User: A phenylalanine sits beside a proline on a helix of the target, an effector-binding domain-containing protein from Pseudomonadota. How does this 70-residue minibinder meet it?
Target sequence: MQNKVVDKQPVLFRSQRLTIPEIGLYAEKHCADIQDEATRRGLEIEGPWTFVSYSLPDNPSDAFQLDFCLPIVLADAVDDSVPSIKVLPAFPCASYSYQGPLAGIFPQGYAPLLHDIGQAKLALTGESREVYLQWDGPDSSENRIEIQFGCKA
Starting binder: MNFSFSNRASLERSLKNLEKSYEELSEYLEEIESGDFEDSGIDKKVVKRLRSWLQGFEDAIERIKELLEQ

Folding the sequences together gives this model.
Amino acid sequence: MQNKVVDKQPVLFRSQRLTIPEIGLYAEKHCADIQDEATRRGLEIEGPWTFVSYSLPDNPSDAFQLDFCLPIVLADAVDDSVPSIKVLPAFPCASYSYQGPLAGIFPQGYAPLLHDIGQAKLALTGESREVYLQWDGPDSSENRIEIQFGCKA
Amino acid sequence: MNFSFSNRASLERSLKNLEKSYEELSEYLEEIESGDFEDSGIDKKVVKRLRSWLQGFEDAIERIKELLEQ
């Protein structure tokens, strides 16, 4: 576990209310739509896919909001009124970088991170993020996904 | 849970990924439960949360299989 502050970041995004098992299906749709929009608008991509949850539920049937975010370079000429562009705020968090196939992320990523958070008695905000630092498909052992839980000051 | 917007290929990919996630998480939880719970090294609240997520994967797998059999 590493405590850090992630800097603010302009993103091109889509929001979706969904359940945890639905994330993959909606990700296929929204990531394709976001990439098409970035190309159409001539936006420069500057970082990895970032999936932002504002309240991960304990109950698997509970829907929550997930933002599918693509980091972009925000030039001075880009209009702030574009509804699919926003700036993610600075994010104090507890983080863990998981390496392995997607299927292992819960037992080998979330489990140790949540355990360490509990041992350190950190107060969480409810916001969490997954940052896809390396993605070679769901089965790749080379995937690197950073899990981040927002911490109160 | 609503999968009606997805085509068959997307449902099949999601099913495969969910089944793999279910297997990995289930094997992990079985290993923890077979060991000494006092020395397991994992918080009981975390185990409860992972169990809840495992149930969600099982429910989604069953629903996708039903949709694919229509």

Advisor: Two binder helices lie across a mostly helical site, with Leu25, Trp53 and Phe57 gathered around that phenylalanine, target Phe106. Salt bridges and loop contacts surround them. All structures and binding outcomes here are predictions, with no measurements behind them. Each variant is compared with the incumbent, the best design so far.

User: Is R49N, in the second helix, likely to hurt the interaction?

Advisor: Yes, the predicted loss is large. Binder Arg49 forms a salt bridge with target Asp58, which the short, neutral asparagine cannot reproduce. The variant has no reliable pose, though, so it is unclear whether the missing bridge is to blame.

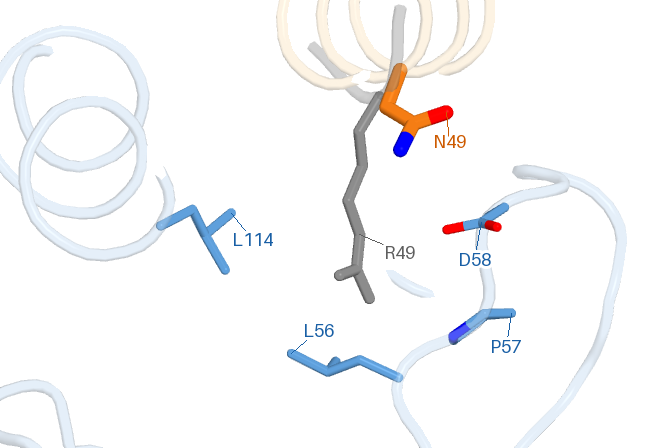
R49N laid onto the earlier pose near target Asp58, with the old side chain gray, the new one orange and target residues blue. In every panel, a dashed line is a polar contact in that particular model; the text follows the consensus of the predictions, so the two can differ.

User: Would R13A, L18M and S21K together make binding worse or better?

Advisor: Much worse, by prediction. In the incumbent's first helix, Arg13 pairs with target Glu28, Leu18 rests on target Pro21, and Ser21 grazes target Ala103. The variant removes one charge and puts another in a small residue's place. It cannot be placed with confidence, and the three effects cannot be separated.

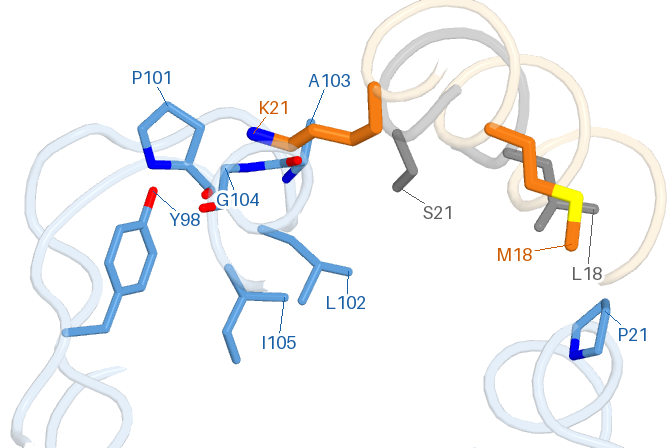
S21K and L18M laid onto the earlier pose near target Pro21 and Ala103.

User: Do S10L, R13Q and Y28K leave the target bound more firmly?

Advisor: No, far less firmly in the prediction. Binder Ser10 and Arg13 both engage target Glu28, while binder Tyr28 lies against target Pro107 and Ala111. No dependable pose emerges. Weakening the acid's polar partners and putting a charge on a nonpolar patch could each contribute.

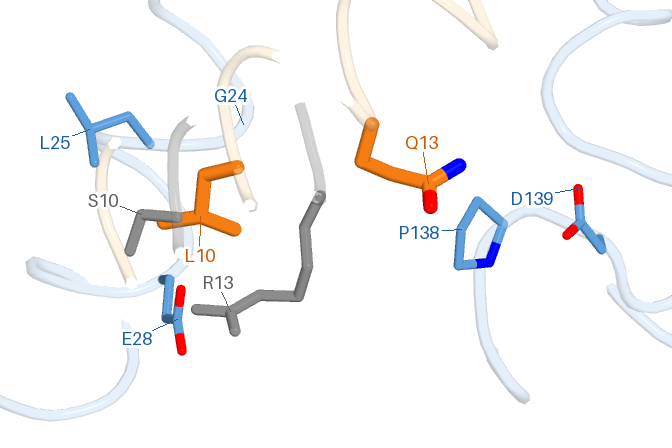
S10L and R13Q with target Leu25, Glu28 and Pro138.

User: Can S6Y, in the N-terminal loop, be regarded as beneficial?

Advisor: No, it is predicted to be inconsequential. Binder Ser6 only brushes target Leu25, and the larger tyrosine finds no lasting partner. Binder Phe5 gains contact with target Lys29, while binder Gly41 loses its backbone hydrogen bond to target His115.

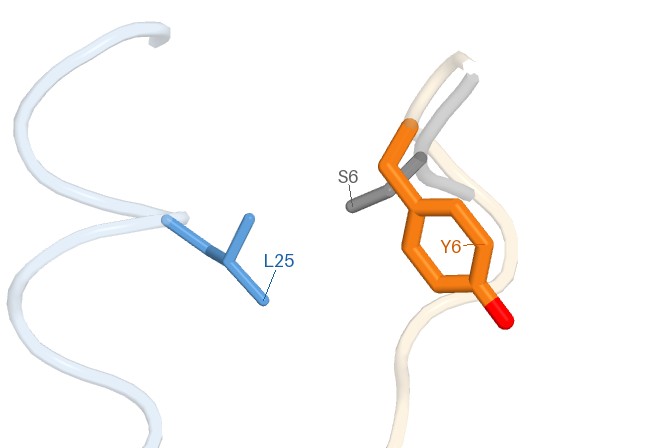
S6Y beside target Leu25.

User: Are L25F and F57Y likely to hurt?

Advisor: Yes, the expected damage is large. Binder Leu25 sits against target Phe106 and Pro107, and binder Phe57 also meets Phe106. The variant yields no trustworthy pose. Extra bulk or a buried hydroxyl may disturb this nonpolar cluster, but neither substitution is tested alone.

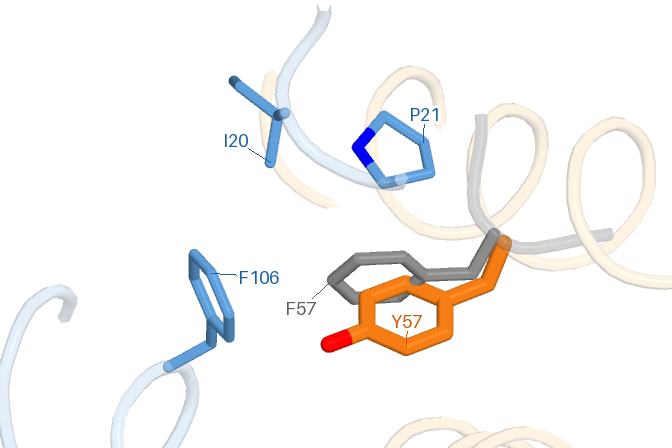
F57Y laid onto the earlier pose near target Ile20, Pro21 and Phe106.

User: Would E24A, in the first helix, make binding worse or better?

Advisor: Neither, as modelled. Alanine touches target Ala103 just as binder Glu24 does, suggesting that this contact needs no carboxylate. Binder Leu50 loses its contact with target Ala111, at no evident cost. The starting design remains the incumbent.

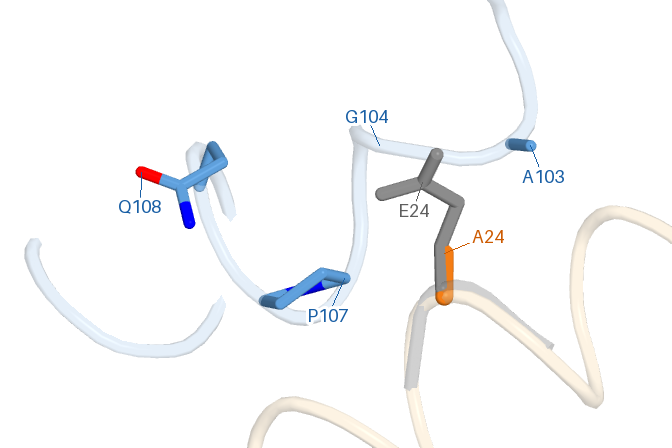
E24A near target Ala103 and Pro107.

User: Do F3Q, E24K and I42H give a firmer hold?

Advisor: No, the computed hold is weaker. Binder Phe3 lies on target Glu22 and Leu25, whereas glutamine makes no stable contact. Histidine barely reaches target His115, against which binder Ile42 rests, and binder Asp43 loses its backbone hydrogen bond there. Lys24 still meets target Ala103, so the two loop substitutions are the likelier causes.

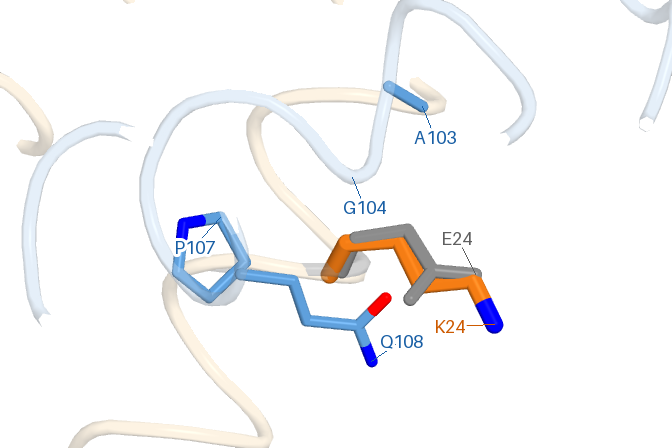
E24K near target Ala103 and Gln108.

User: Is the combination of K20V, E24L and L25Q beneficial?

Advisor: No, it is predicted to be highly detrimental. Binder position 20 gives up its salt bridge with target Asp139 and joins Ser21 and Leu24 against target Ala103. Polar Gln25 keeps little of leucine's contact with target Phe106 and Pro107. Added packing on a small alanine apparently cannot repay these losses, whose separate costs are unknown.

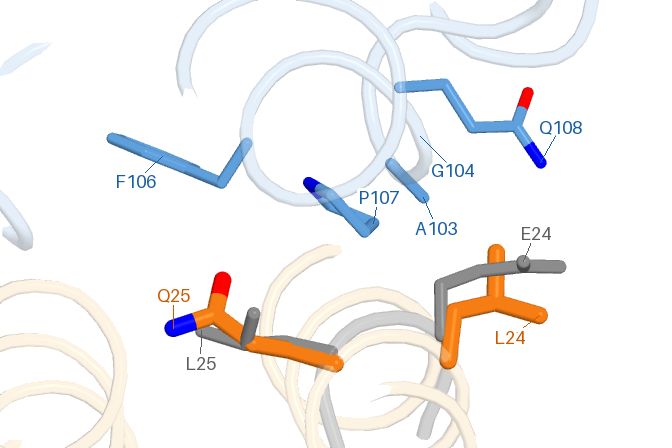
E24L and L25Q with target Ala103, Phe106 and Pro107.

User: Is R49Y likely to hurt?

Advisor: Yes, severely, according to the prediction. A bulky, neutral ring replaces the flexible arginine that pairs with target Asp58. As with asparagine, there is no reliable pose from which to read a cause.

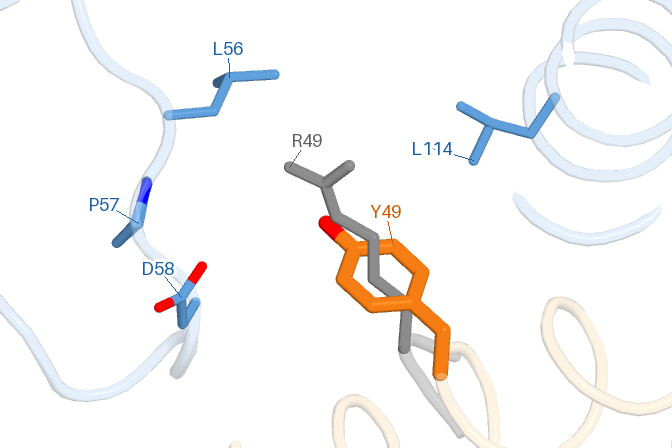
R49Y laid onto the earlier pose near target Pro57, Asp58 and Leu114.

User: Would R49V make binding worse or better?

Advisor: Neither; predicted binding is about the same. Valine makes no consistent target contact, and binder Val46 loses touch with target Ala111. The bridge to target Asp58 therefore looks dispensable, and its loss alone cannot account for the asparagine and tyrosine results. The contacts do not explain why valine is tolerated.

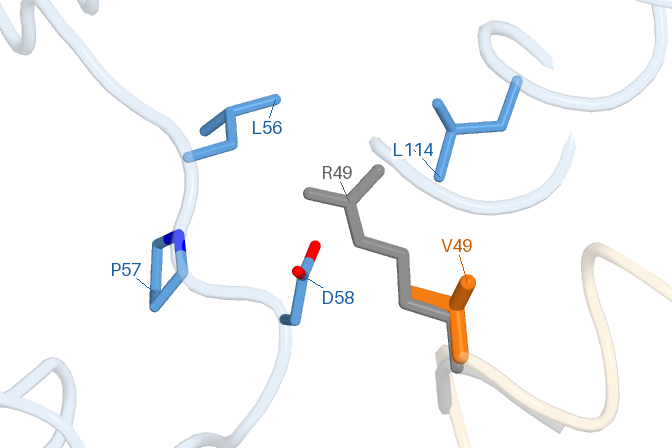
R49V near target Asp58 and Leu114.

User: Does V46E, in the second helix, leave the target more firmly bound?

Advisor: No, much less firmly, as computed. Binder Val46 nestles against target Ala111 and Leu114, and the variant has no credible pose. A carboxylate there would probably shed water without gaining a compensating partner.

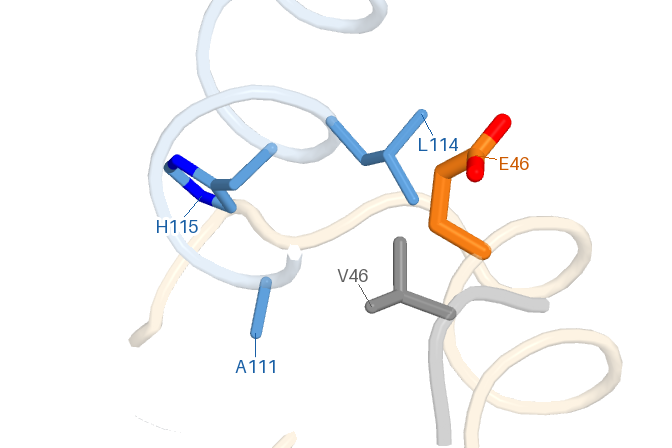
V46E with target Ala111, Leu114 and His115.

User: Can M1S be regarded as beneficial?

Advisor: Yes, it is predicted to be beneficial and becomes the incumbent. Binder Met1 leans on target Glu22, which serine scarcely touches. Elsewhere, binder Phe57 gains contact with target Pro21, and binder Ser14 loses contact with target Leu25. A smaller terminal residue may let the binder settle differently, though the contacts leave this uncertain.

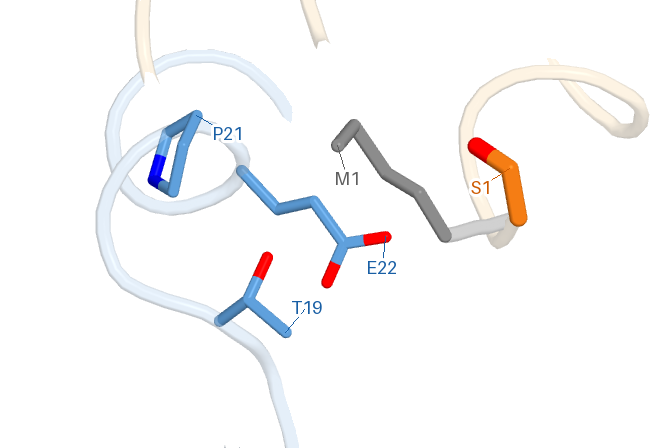
M1S near target Thr19, Pro21 and Glu22.

User: Is R13Q likely to hurt this new incumbent?

Advisor: Yes, a large loss is predicted. Binder Arg13's salt bridge with target Glu28 gives way to a glancing contact with target Pro138, and binder Phe57 slips off target Pro21. Glutamine is polar but uncharged, so the ion pair seems important. Its removal may also contribute to the results of both earlier combinations that replace Arg13.

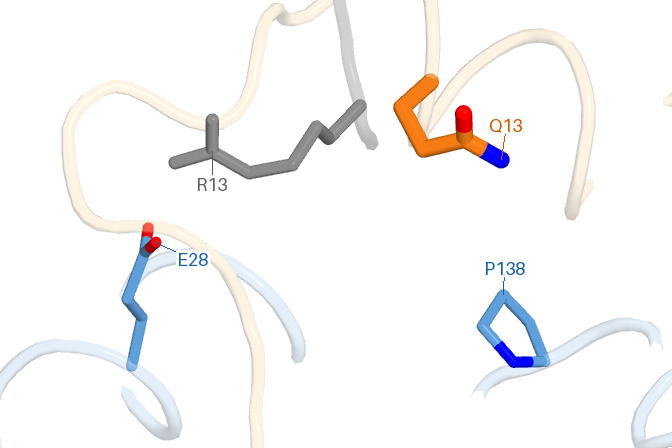
R13Q with target Glu28 and Pro138.

User: Would I42Q, in the loop between the helices, make binding worse or better?

Advisor: Far worse, as modelled. Binder Ile42 rests against target His115, between Gly41 and Asp43, whose backbones hydrogen-bond to that histidine in the starting design. The variant has no dependable pose. A branched, nonpolar side chain may brace this loop, which also fits the weaker prediction for the variant containing I42H.

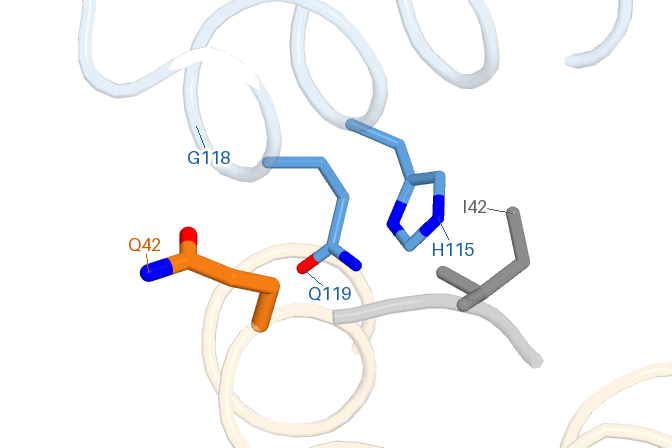
I42Q laid onto the earlier pose near target His115 and Gln119.

User: Do N2G and E24A together give a firmer hold?

Advisor: Yes, a firmer one is predicted, and both carry forward with M1S. Binder Asn2 packs against and hydrogen-bonds to target Glu22 and Tyr26; glycine keeps just the backbone bond to Glu22. Ala24 still touches target Ala103. Since E24A alone is neutral in the starting design, glycine's flexibility may be what helps, but N2G is not tested alone.

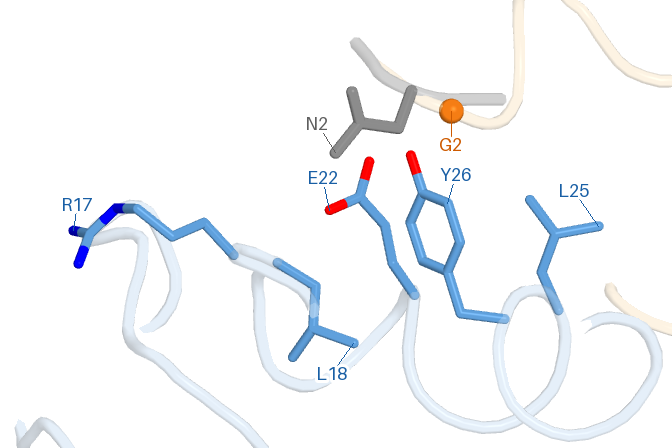
N2G near target Glu22, Leu25 and Tyr26.

User: Is the combination of F3Y, S52A and G56Q beneficial?

Advisor: No, it is predicted to be strongly detrimental, and the binder adopts a different pose. Tyr3 loses binder Phe3's contacts with target Glu22 and Leu25. Ala52 touches target Asp58 but lacks serine's hydrogen bond to its backbone. Gln56 lands on target Phe106, whereas glycine skims target Pro21 and Pro60. With the whole pose changed, no single substitution can be blamed.

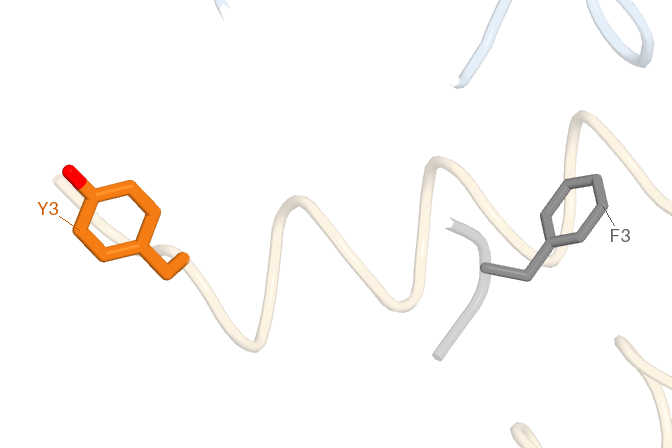
F3Y with the old binder laid onto the new pose, where no target residue is close enough to be drawn.

User: Are L18N, Y28W and G56Q likely to hurt?

Advisor: No, they are predicted to help, and all three carry forward. Binder Asn18 keeps leucine's contact with target Pro21 and adds a hydrogen bond to its backbone. Trp28 covers target Pro107 and Ala111, as tyrosine does, with a broader ring. Gln56 reaches further than glycine, packing against target Pro21 and Pro60 and hydrogen-bonding to the backbone of target Asn59.

Binder Phe3 also gains target Pro21, while binder Ser52 loses its bond to target Asp58. The gain belongs to the group, and G56Q evidently fares differently in different company.

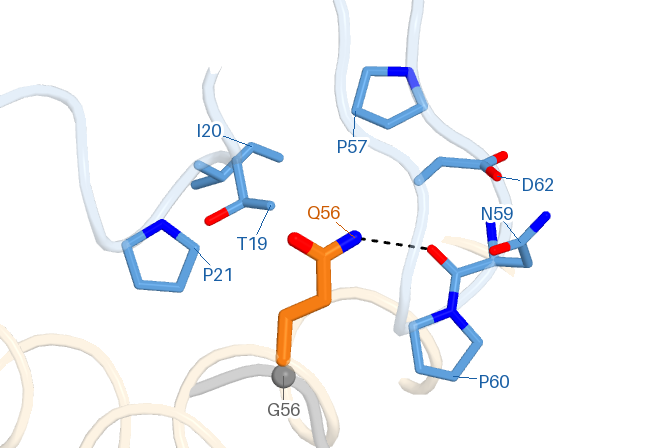
G56Q with target Pro21, Asn59 and Pro60.

User: Which design is best overall?

Advisor: The one carrying M1S, N2G, L18N, E24A, Y28W and G56Q. It is predicted to bind far better than the start, with a confidently modelled interface.
Final binder: SGFSFSNRASLERSLKNNEKSYEALSEWLEEIESGDFEDSGIDKKVVKRLRSWLQQFEDAIERIKELLEQ

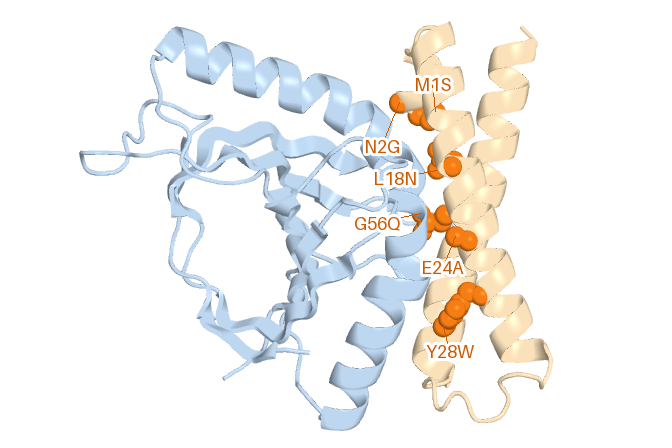
The final complex, with the target pale blue, the binder pale orange and side chains that differ from the start as orange spheres.

User: What does this target want from a binder?

Advisor: The predictions favor a nonpolar core around target Phe106, supplied by binder Leu25, Trp53 and Phe57, although none is varied alone. Beside it, they favor an aromatic residue at binder position 28 over target Pro107 and Ala111, Val46 against target Ala111 and Leu114, and Ile42 against target His115.

At the rim, the clearest preference is for binder Arg13 opposite target Glu28. The best design also keeps Lys20 opposite target Asp139 and Phe3 on target Leu25. It has small residues at positions 1 and 2, and amides at 18 and 56 that bond to the target's backbone. Positions 6 and 24 appear more forgiving.

The predictions argue against a negative charge at binder position 46, a polar side chain at 42 and a neutral one at 13. Combinations that enlarge the core residues or make them polar also fare poorly. Position 49 can do without its salt bridge when it is valine, but asparagine and tyrosine are best avoided there.